Mutating a nanobody against a TetR family regulator

An aspartate on one of the target's helices faced a run of nanobody glycines, accepting hydrogen bonds from their backbone. The target was a putative TetR family transcriptional regulator from Mycobacteriales. All structures and binding outcomes here came from modelling, and none was measured.

Target sequence: MTSASAPVKPMRADARRNYDKIVSTAAEAFRESGIDASLDEIAKRAGVGPGTLYRHFPTRETLIAAAMRQETGRLLEFGDRDSGVGEGGASGPGEKLIDWLAALSRHVASYQGLPEVITAAARDRESPLFTSCSDLRNVGAGLLASAQEAGEIRADLTVDEVFTLANMVALGESCVESRRLLALAVEGIRPRADS

Starting nanobody: QVQLQESGGGLVQAGGSLRLSCAASGSLSDFLFVDWDRQAPGKQRELVATIYGGGGTDYADSVKGRFTISRDNAKNTVYLQMNSLKPEDTAVYYCNAVPLSVSESDSDYWGQGTQVTVSS

Folding the sequences together gives this model.
């Protein structure tokens, strides 16, 4: 599976501006109203006709995928450097993975309805949502590999399981439940005692 | 029981700066993350910035580039440096800490808040 730099035909400058406006407007609307936000209202806010939106994004899922891809920049750069003061040493690779897992789960949870759509899409490697996450999977795989090499995260964990755990935390029905699920996930991914 | 105390709020002119502090009575290493939230009169609380246990940070779009969250583990204190303040930043600012251990309380720890007022 991959859509490494999925080939997008070169667009005219005006079409690219419309595409970018639609995606940015969609990301805002999904944050405000969840992933069921009205596509007609998104088109209106973006200043484009519904036909223009539909031409770029034939389905709601394709627009969700594009909006989520735009938002991944924070997660791609997450944890590179401790920006605080105090501990002096860099956080270990295990802590970086844990930070990333927590941030990913909170990101998914911030869009009402998204955890459920991700759950449904997990069984379809051709879905736009699944394929649009390849950059995040590469970052997650790198963080996981580094943590496992350092002996700080259990050796048998897969990157798909990290994503599944983040989504399960995001499915929590309350802040208290999600916090507890995150704490359990963090404990569960620590190295096993080879007893 | 962990206590959180915010300080550093006040009245400031637009374009000015403030630094908020959130002092914890326990070790910062006991938390998955610490948030700064704010609540303007008549509005819902809004997440402003997060610092995670491993040092990662995240910001609301409305403050990105102007605010910086940081911590000093030796002092068990989280800071929010607020630059280029706008009247829209006027709010009560709260720190909130989420425990690392499953065996801790069912609820997060919250401070009492510190008022920030930005005059135009």
């Amino acid at each position: 599976m991959t859509s490494a730099s999925a080939p997008v035909k070169p667009m005219r400058a005006d079409a690219r501006r419309n595409y970018d406006k639609i995606v940015s407007t969609a990301a805002e609307a999904f944050r405000e109203s969840g992933i069921d936000a009205s596509l007609d209202e998104i088109a209106k806010r973006a200043g484009v006709g519904p036909g223009t939106l539909y031409r770029h994004f034939p389905t709601r899922e394709t627009l969700i995928a594009a909006a989520m891809r735009q938002e991944t920049g924070r997660l791609l750069e997450f944890g590179d450097r401790d920006s605080g003061v105090g501990e002096g040493g860099a956080s270990g690779p295990g802590e970086k993975l844990i930070d990333w897992l927590a941030a990913l789960s909170r990101h998914v949870a911030s869009y009402q309805g998204l955890p459920e759509v991700i759950t449904a899409a997990a069984r379809d490697r051709e879905s736009p949502l699944f394929t649009s996450c390849s950059d995040l999977r590469n970052v997650g795989a790198g963080l996981l590999a580094s943590a496992q090499e350092a002996g700080e995260i259990r050796a048998d964990l897969t990157v798909d399981e990290v994503f599944t755990l983040a989504n399960m935390v995001a499915l929590g029905e309350s802040c208290v439940e999600s916090r507890r699920l995150l704490a359990l996930a963090v404990e569960g991914i620590r190295p096993r005692a080879d007893s | 029981q962990v206590q959180l105390q915010e300080s550093g709020g006040g009245l400031v002119q637009a374009g000015g700066s403030l630094r908020l502090s959130c002092a914890a009575s326990g070790s910062l290493s006991d938390f998955l993350f610490v948030d700064w939230d704010r609540q303007a009169p008549g509005k819902q609380r809004e997440l402003v910035a997060t610092i995670y246990g491993g040092g990662g940070t995240d910001y609301a779009d409305s403050v990105k580039g102007r605010f910086t969250i940081s911590r000093d583990n030796a002092k068990n204190t989280v800071y929010l440096q607020m630059n280029s303040l706008k009247p829209e930043d006027t709010a009560v600012y709260y720190c909130n800490a989420v425990p690392l251990s499953v065996s801790e309380s069912d609820s997060d720890y919250w401070g009492q808040g510190t008022q920030v007022t930005v005059s135009s």

Numbering runs sequentially along each chain, with no antibody scheme. That aspartate was the target's D99. The binder's CDR2 lay against it and F78, CDR1 met the target's R106 and L182, and CDR3 reached R179, A183 and L184. Each candidate was built from, and compared with, the best design so far, called the working design.

The first candidate changed G to N at position 56 in CDR2, where glycine made a backbone hydrogen bond to the target's D99. Computed binding went up, and this became the working design. Asparagine kept that bond, added a side-chain hydrogen bond to D99 and packed against it and F78. Its amide probably suited a spot that is part acidic and part aromatic.

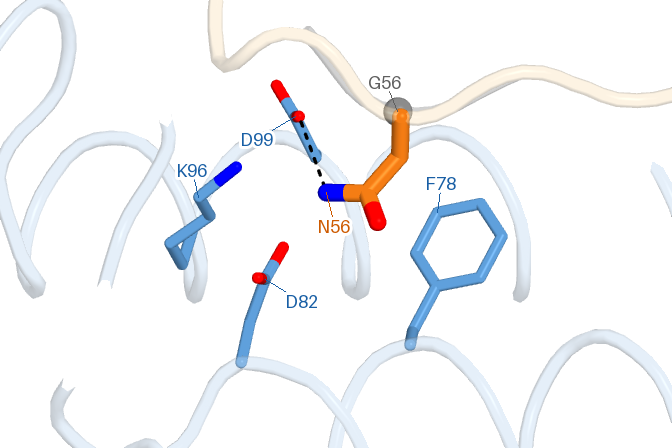
G to N at position 56 near target F78 and D99, with old side chains gray, new ones orange and target residues blue. Here and below, any dashes link polar atoms that lie close in one sampled model; the discussion ignores those that don't recur across predictions.

Next came G to R at position 54 in CDR2, with P to D at position 99 and D to E at position 106 in CDR3. The glycine's backbone bonded to target S91 and D99, the proline had no lasting contact, and the aspartate grazed target R179. Computed binding fell sharply, and no reliable pose emerged. Arginine may have crowded the glycine turn, though any of the three could have been responsible.

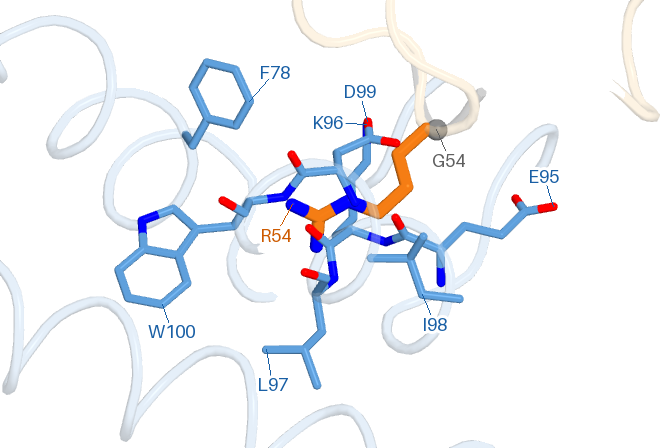
G to R at position 54, overlaid on the earlier pose, near target E95, K96 and D99.

Another candidate combined L to F at position 32 in CDR1, G to N at position 55 in CDR2 and S to T at position 101 in CDR3. On the target, the leucine rested on L182, the glycine's backbone bonded to D99 and the serine brushed A183. This was expected to be a much weaker binder. The model could not place it confidently, leaving no contacts to explain the loss.

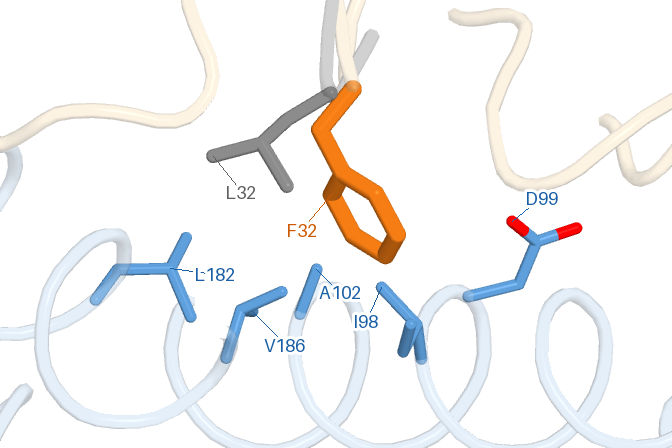
L to F at position 32, overlaid on the earlier pose, near target L182 and V186.

L to F at position 100 replaced a CDR3 leucine that only skimmed the target's A183, V186 and R190. The mutation was predicted to be deleterious. The ring did pack against V186, so the contacts did not explain the decline.

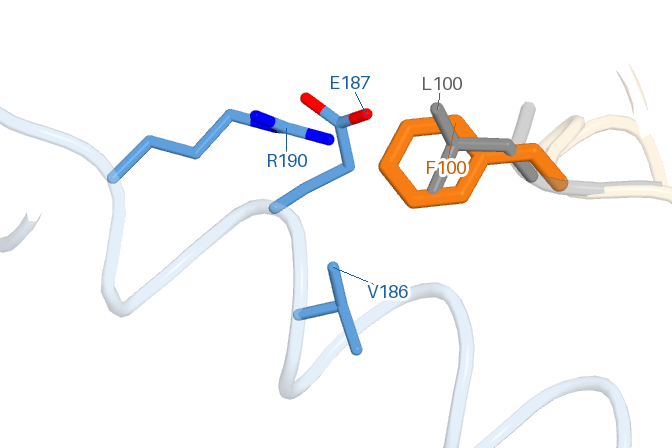
L to F at position 100 near target V186, E187 and R190.

D to E at position 35 in CDR1 came with Y to W at position 52 in CDR2 and E to D at position 104 in CDR3. The aspartate formed a salt bridge with target R106, the tyrosine lay against target F78, D99, A102 and A103, and the glutamate had no regular partner. Together they were expected to hurt binding. The bridge survived, and tryptophan added R106 to the tyrosine's contacts. The binder's L100 gained hydrophobic packing, but its F33 lost R106, perhaps because longer side chains crowded that arginine.

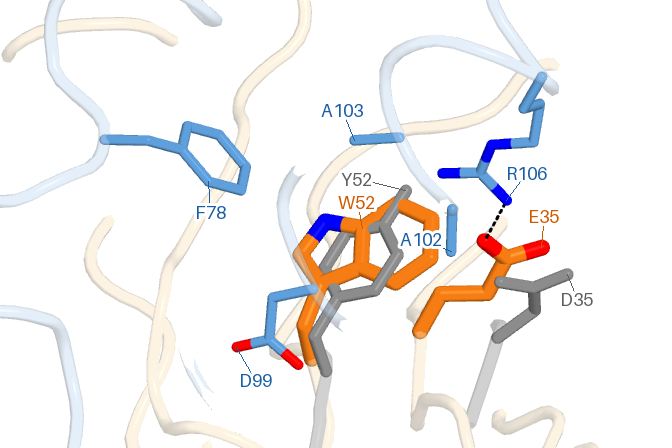
Y to W at position 52 and D to E at position 35 near target F78, A102 and R106.

The next set was G to N at position 54, N to W at position 56 and L to N at position 100. The first two residues hydrogen-bonded to the target's D99, while the leucine sat loosely near its V186. Computed binding went down steeply, with no dependable pose. Extra bulk in CDR2 was a plausible cause, though it was not isolated.

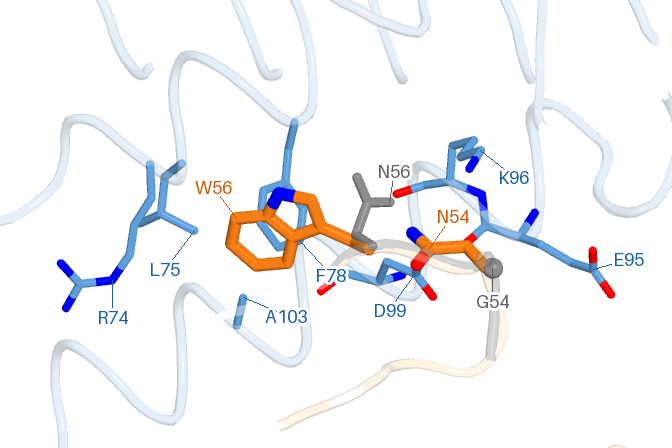
N to W at position 56 and G to N at position 54, overlaid on the earlier pose, near target F78 and D99.

D to E at position 35 was then tried alone, lengthening the partner of target R106. It was predicted to be deleterious. The salt bridge persisted, while the binder's Y52 gained a hydrogen bond to R106 and its R71 touched target V85. These contacts gave no clear explanation, but aspartate's shorter reach may have fitted better.

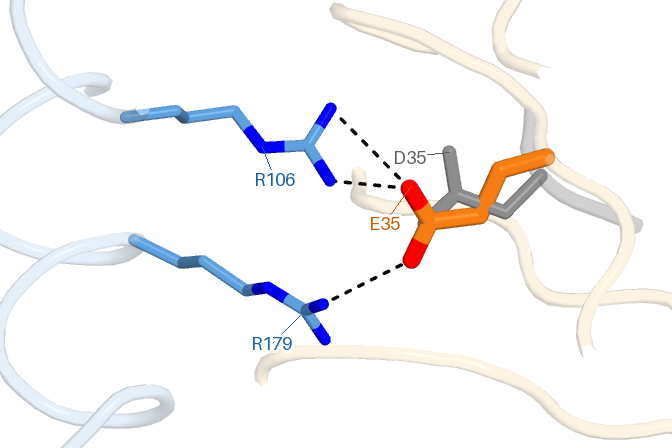
D to E at position 35 near target R106 and R179.

Another candidate carried D to S at position 35, G to S at position 53 and N to L at position 56. The aspartate paired with target R106, and both CDR2 residues bonded to target D99. It was expected to be a far weaker binder. The serines hardly reached those partners. Leucine packed on target L75, F78 and D99 and kept the backbone bond, while the binder's Y52 lost F78. Added hydrophobic contact apparently could not offset the missing polar bonds.

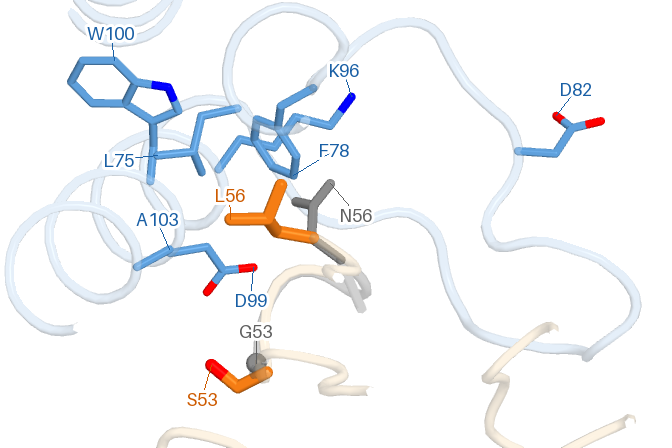
N to L at position 56 and G to S at position 53 near target L75, F78 and D99.

Y to V at position 52 was combined with N to L at position 56 and L to F at position 100. The tyrosine and asparagine both lay against target F78 and D99, and the leucine was at the interface's edge. Computed binding dropped heavily, and the pose was uncertain. Valine may have left the ring's space unfilled, but its share could not be separated.

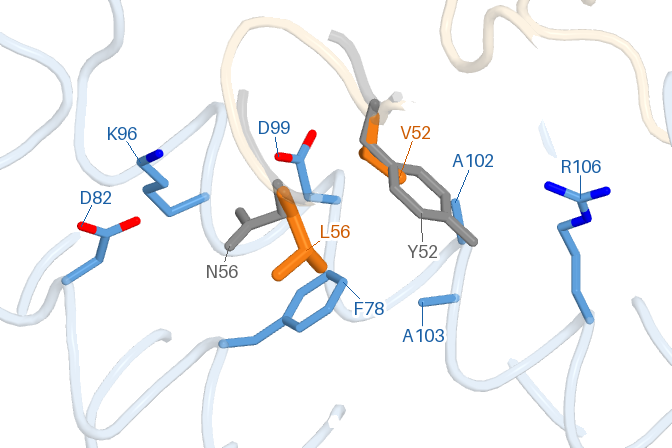
N to L at position 56 and Y to V at position 52, overlaid on the earlier pose, near target F78, D99 and A103.

F to V at position 33 shrank a CDR1 residue that leaned on the target's R106. This was expected to hurt binding. Valine still touched R106, and the binder's N96 gained a hydrogen bond to target R179. A flat ring probably covered the arginine better than a small branched group.

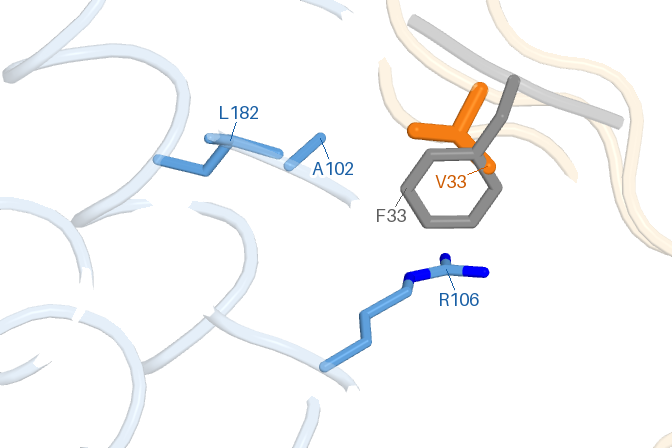
F to V at position 33 near target A102, R106 and L182.

N to F at position 56 exchanged the amide bonded to target D99 for a ring. It was predicted to be roughly neutral, and asparagine stayed. Phenylalanine kept the backbone bond and packed against target R74, F78, D99 and A103, while the binder's Y52 traded F78 for R106. Broader packing seemed to compensate for the lost side-chain bond.

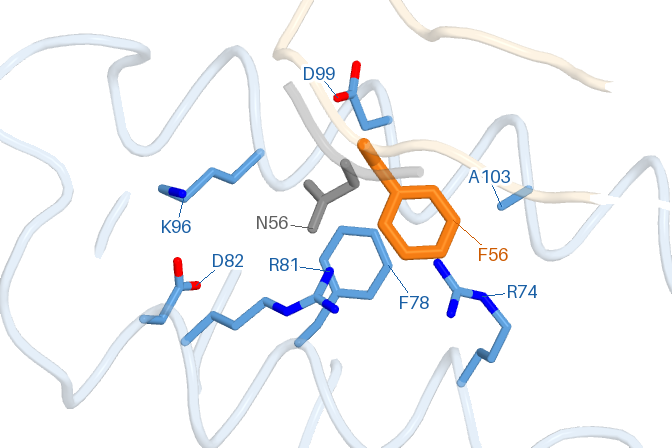
N to F at position 56 near target R74, F78, D99 and A103.

Y to R at position 52 replaced the ring lying on target F78, D99, A102 and A103. Computed binding went down sharply, and no trustworthy pose was found. Although arginine might have paired with D99, a flexible cation probably suited this largely nonpolar patch poorly.

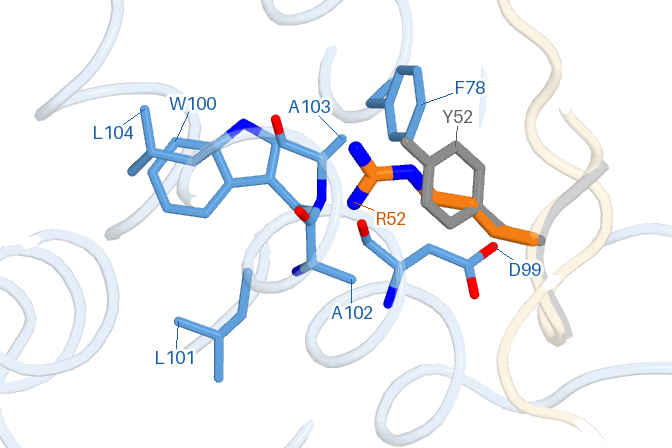
Y to R at position 52, overlaid on the earlier pose, near target F78, D99 and A102.

Y to A at position 52 cut that same side chain to a methyl group. This too was expected to be a much weaker binder, without a settled pose. Since alanine brought neither charge nor bulk, losing the ring itself was the likely problem.

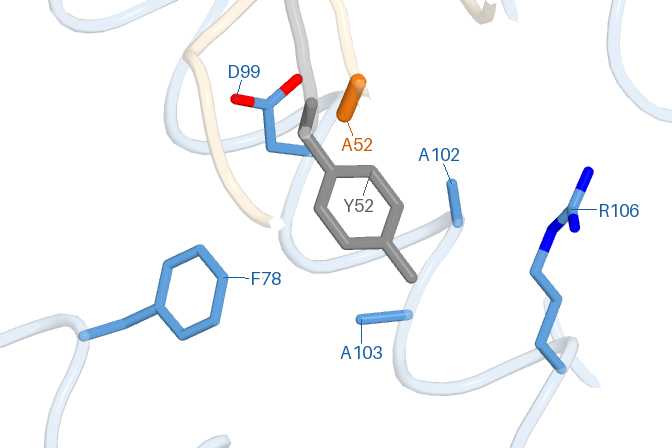
Y to A at position 52 near target F78, A102 and A103.

D to I at position 58 in CDR2 replaced an aspartate that packed against target R74 and formed a salt bridge with it. The mutation was predicted to be strongly deleterious. Isoleucine touched target F78 instead, and the binder's framework D61 paired with R74. The position seemed to need an acidic or polar group on this basic stretch of target.

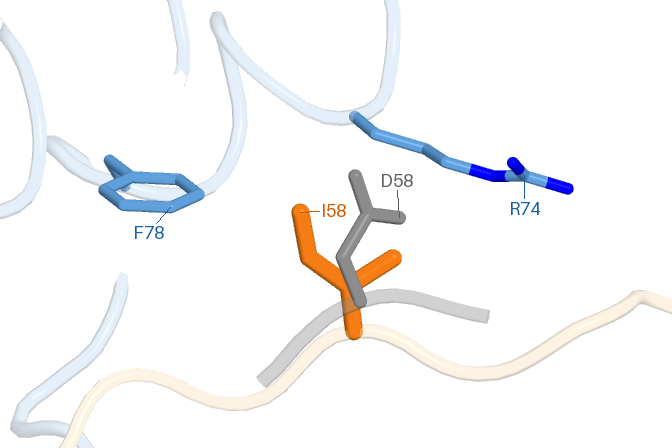
D to I at position 58 near target R74 and F78.

G to Y at position 53 and G to R at position 54 came with V to Q at position 102 in CDR3. Both glycines bonded through their backbone to target D99, and the valine nestled against target R180, A183 and L184. Computed binding fell a long way, with no credible pose. Large side chains may have disrupted the turn, or glutamine the hydrophobic contact.

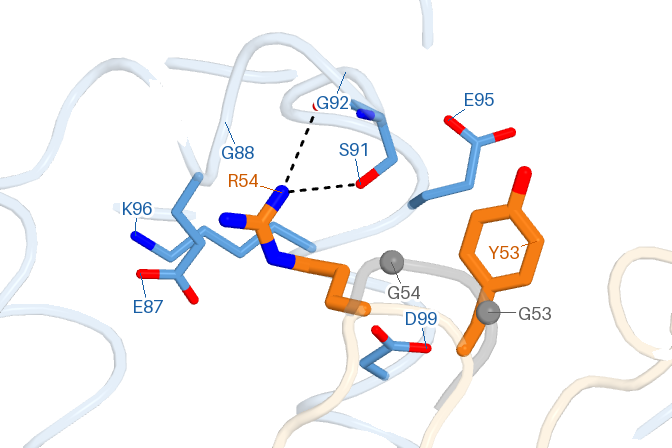
G to R at position 54 and G to Y at position 53 near target S91, E95 and D99.

The next candidate joined L to I at position 32, D to E at position 58 and V to L at position 98 in CDR3. The old residues touched the target's L182, R74 and R179, respectively. It was expected to be a stronger binder and became the working design. Isoleucine spread across target L182, A183 and V186, and leucine reached both R179 and L182. Glutamate gave up the R74 bridge, packing on target F78 and hydrogen-bonding to H107. The binder's F33 and A97 gained contact with R179, while its T50 lost a hydrogen bond to R106. Fuller coverage around L182 plausibly helped, although no mutation was tested alone.

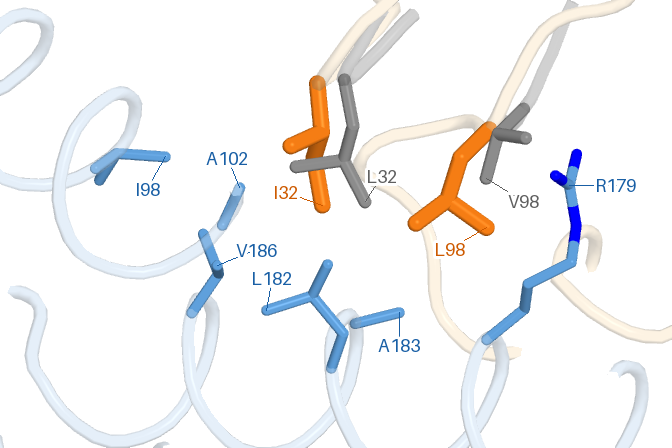
L to I at position 32 and V to L at position 98 near target R179, L182, A183 and V186.

Then came F to L at position 33, T to I at position 50 in CDR2 and A to L at position 97 in CDR3. On the target, the phenylalanine contacted R106 and R179, the threonine grazed R106, and the alanine's backbone bonded to R179. The set was predicted to be deleterious. Position 97 kept its bond and isoleucine packed on R106, but position 33 lost steady contact and the binder's D35 lost its salt bridge. A disturbed arrangement around R106 was the likely cost.

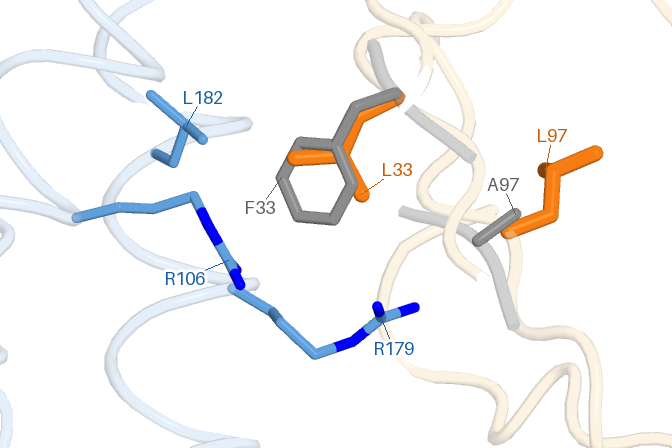
F to L at position 33 and A to L at position 97 near target R106, R179 and L182.

N to R at position 56 replaced the asparagine that touched target F78 and bonded to D99. Computed binding went down. Arginine still packed against both but formed no hydrogen bond or salt bridge with D99. The binder's G53 also lost its D99 bond, and its Y52 and E58 lost F78, suggesting that the long side chain unsettled the loop.

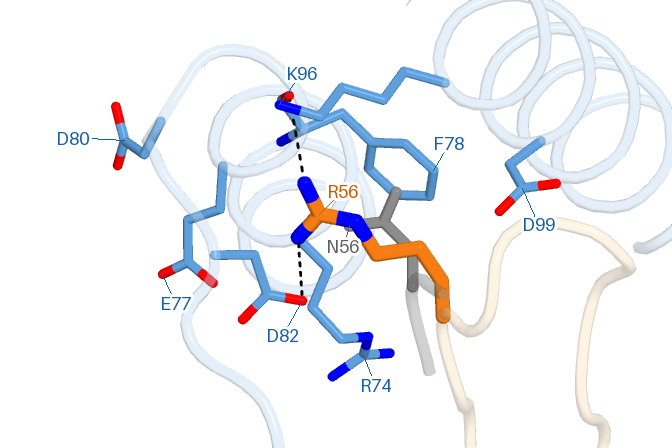
N to R at position 56 near target R74, F78 and D99.

The best design overall carried G to N at position 56, L to I at position 32, D to E at position 58 and V to L at position 98. Its modelled interface was confident, and it was expected to be a much stronger binder than the start.

Final nanobody: QVQLQESGGGLVQAGGSLRLSCAASGSLSDFIFVDWDRQAPGKQRELVATIYGGGNTEYADSVKGRFTISRDNAKNTVYLQMNSLKPEDTAVYYCNALPLSVSESDSDYWGQGTQVTVSS

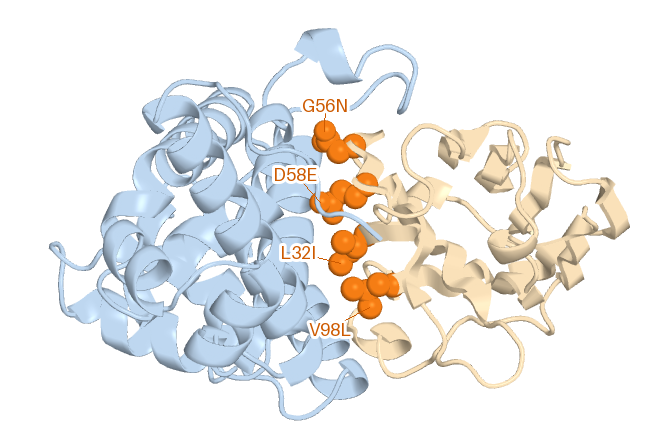
The final complex, target pale blue and binder pale orange, with side chains that differ from the start as orange spheres.

The predictions favored a binder that met target D99 with backbone hydrogen bonds from glycines at positions 53 to 55, though these were only ever mutated alongside other residues. They favored tyrosine at position 52 over the target's F78, A102 and A103, and asparagine at position 56, where phenylalanine did about as well. Target R106 was best served by aspartate at position 35 and phenylalanine at position 33. Position 58 preferred an acid near target R74 or H107, and aliphatic residues at positions 32, 98 and 102 covered the target helix from R179 to E187. The predictions argued against shrinking the rings at positions 33 and 52, arginine at 52 or 56, lengthening the acid at 35, isoleucine at 58 and phenylalanine at 100.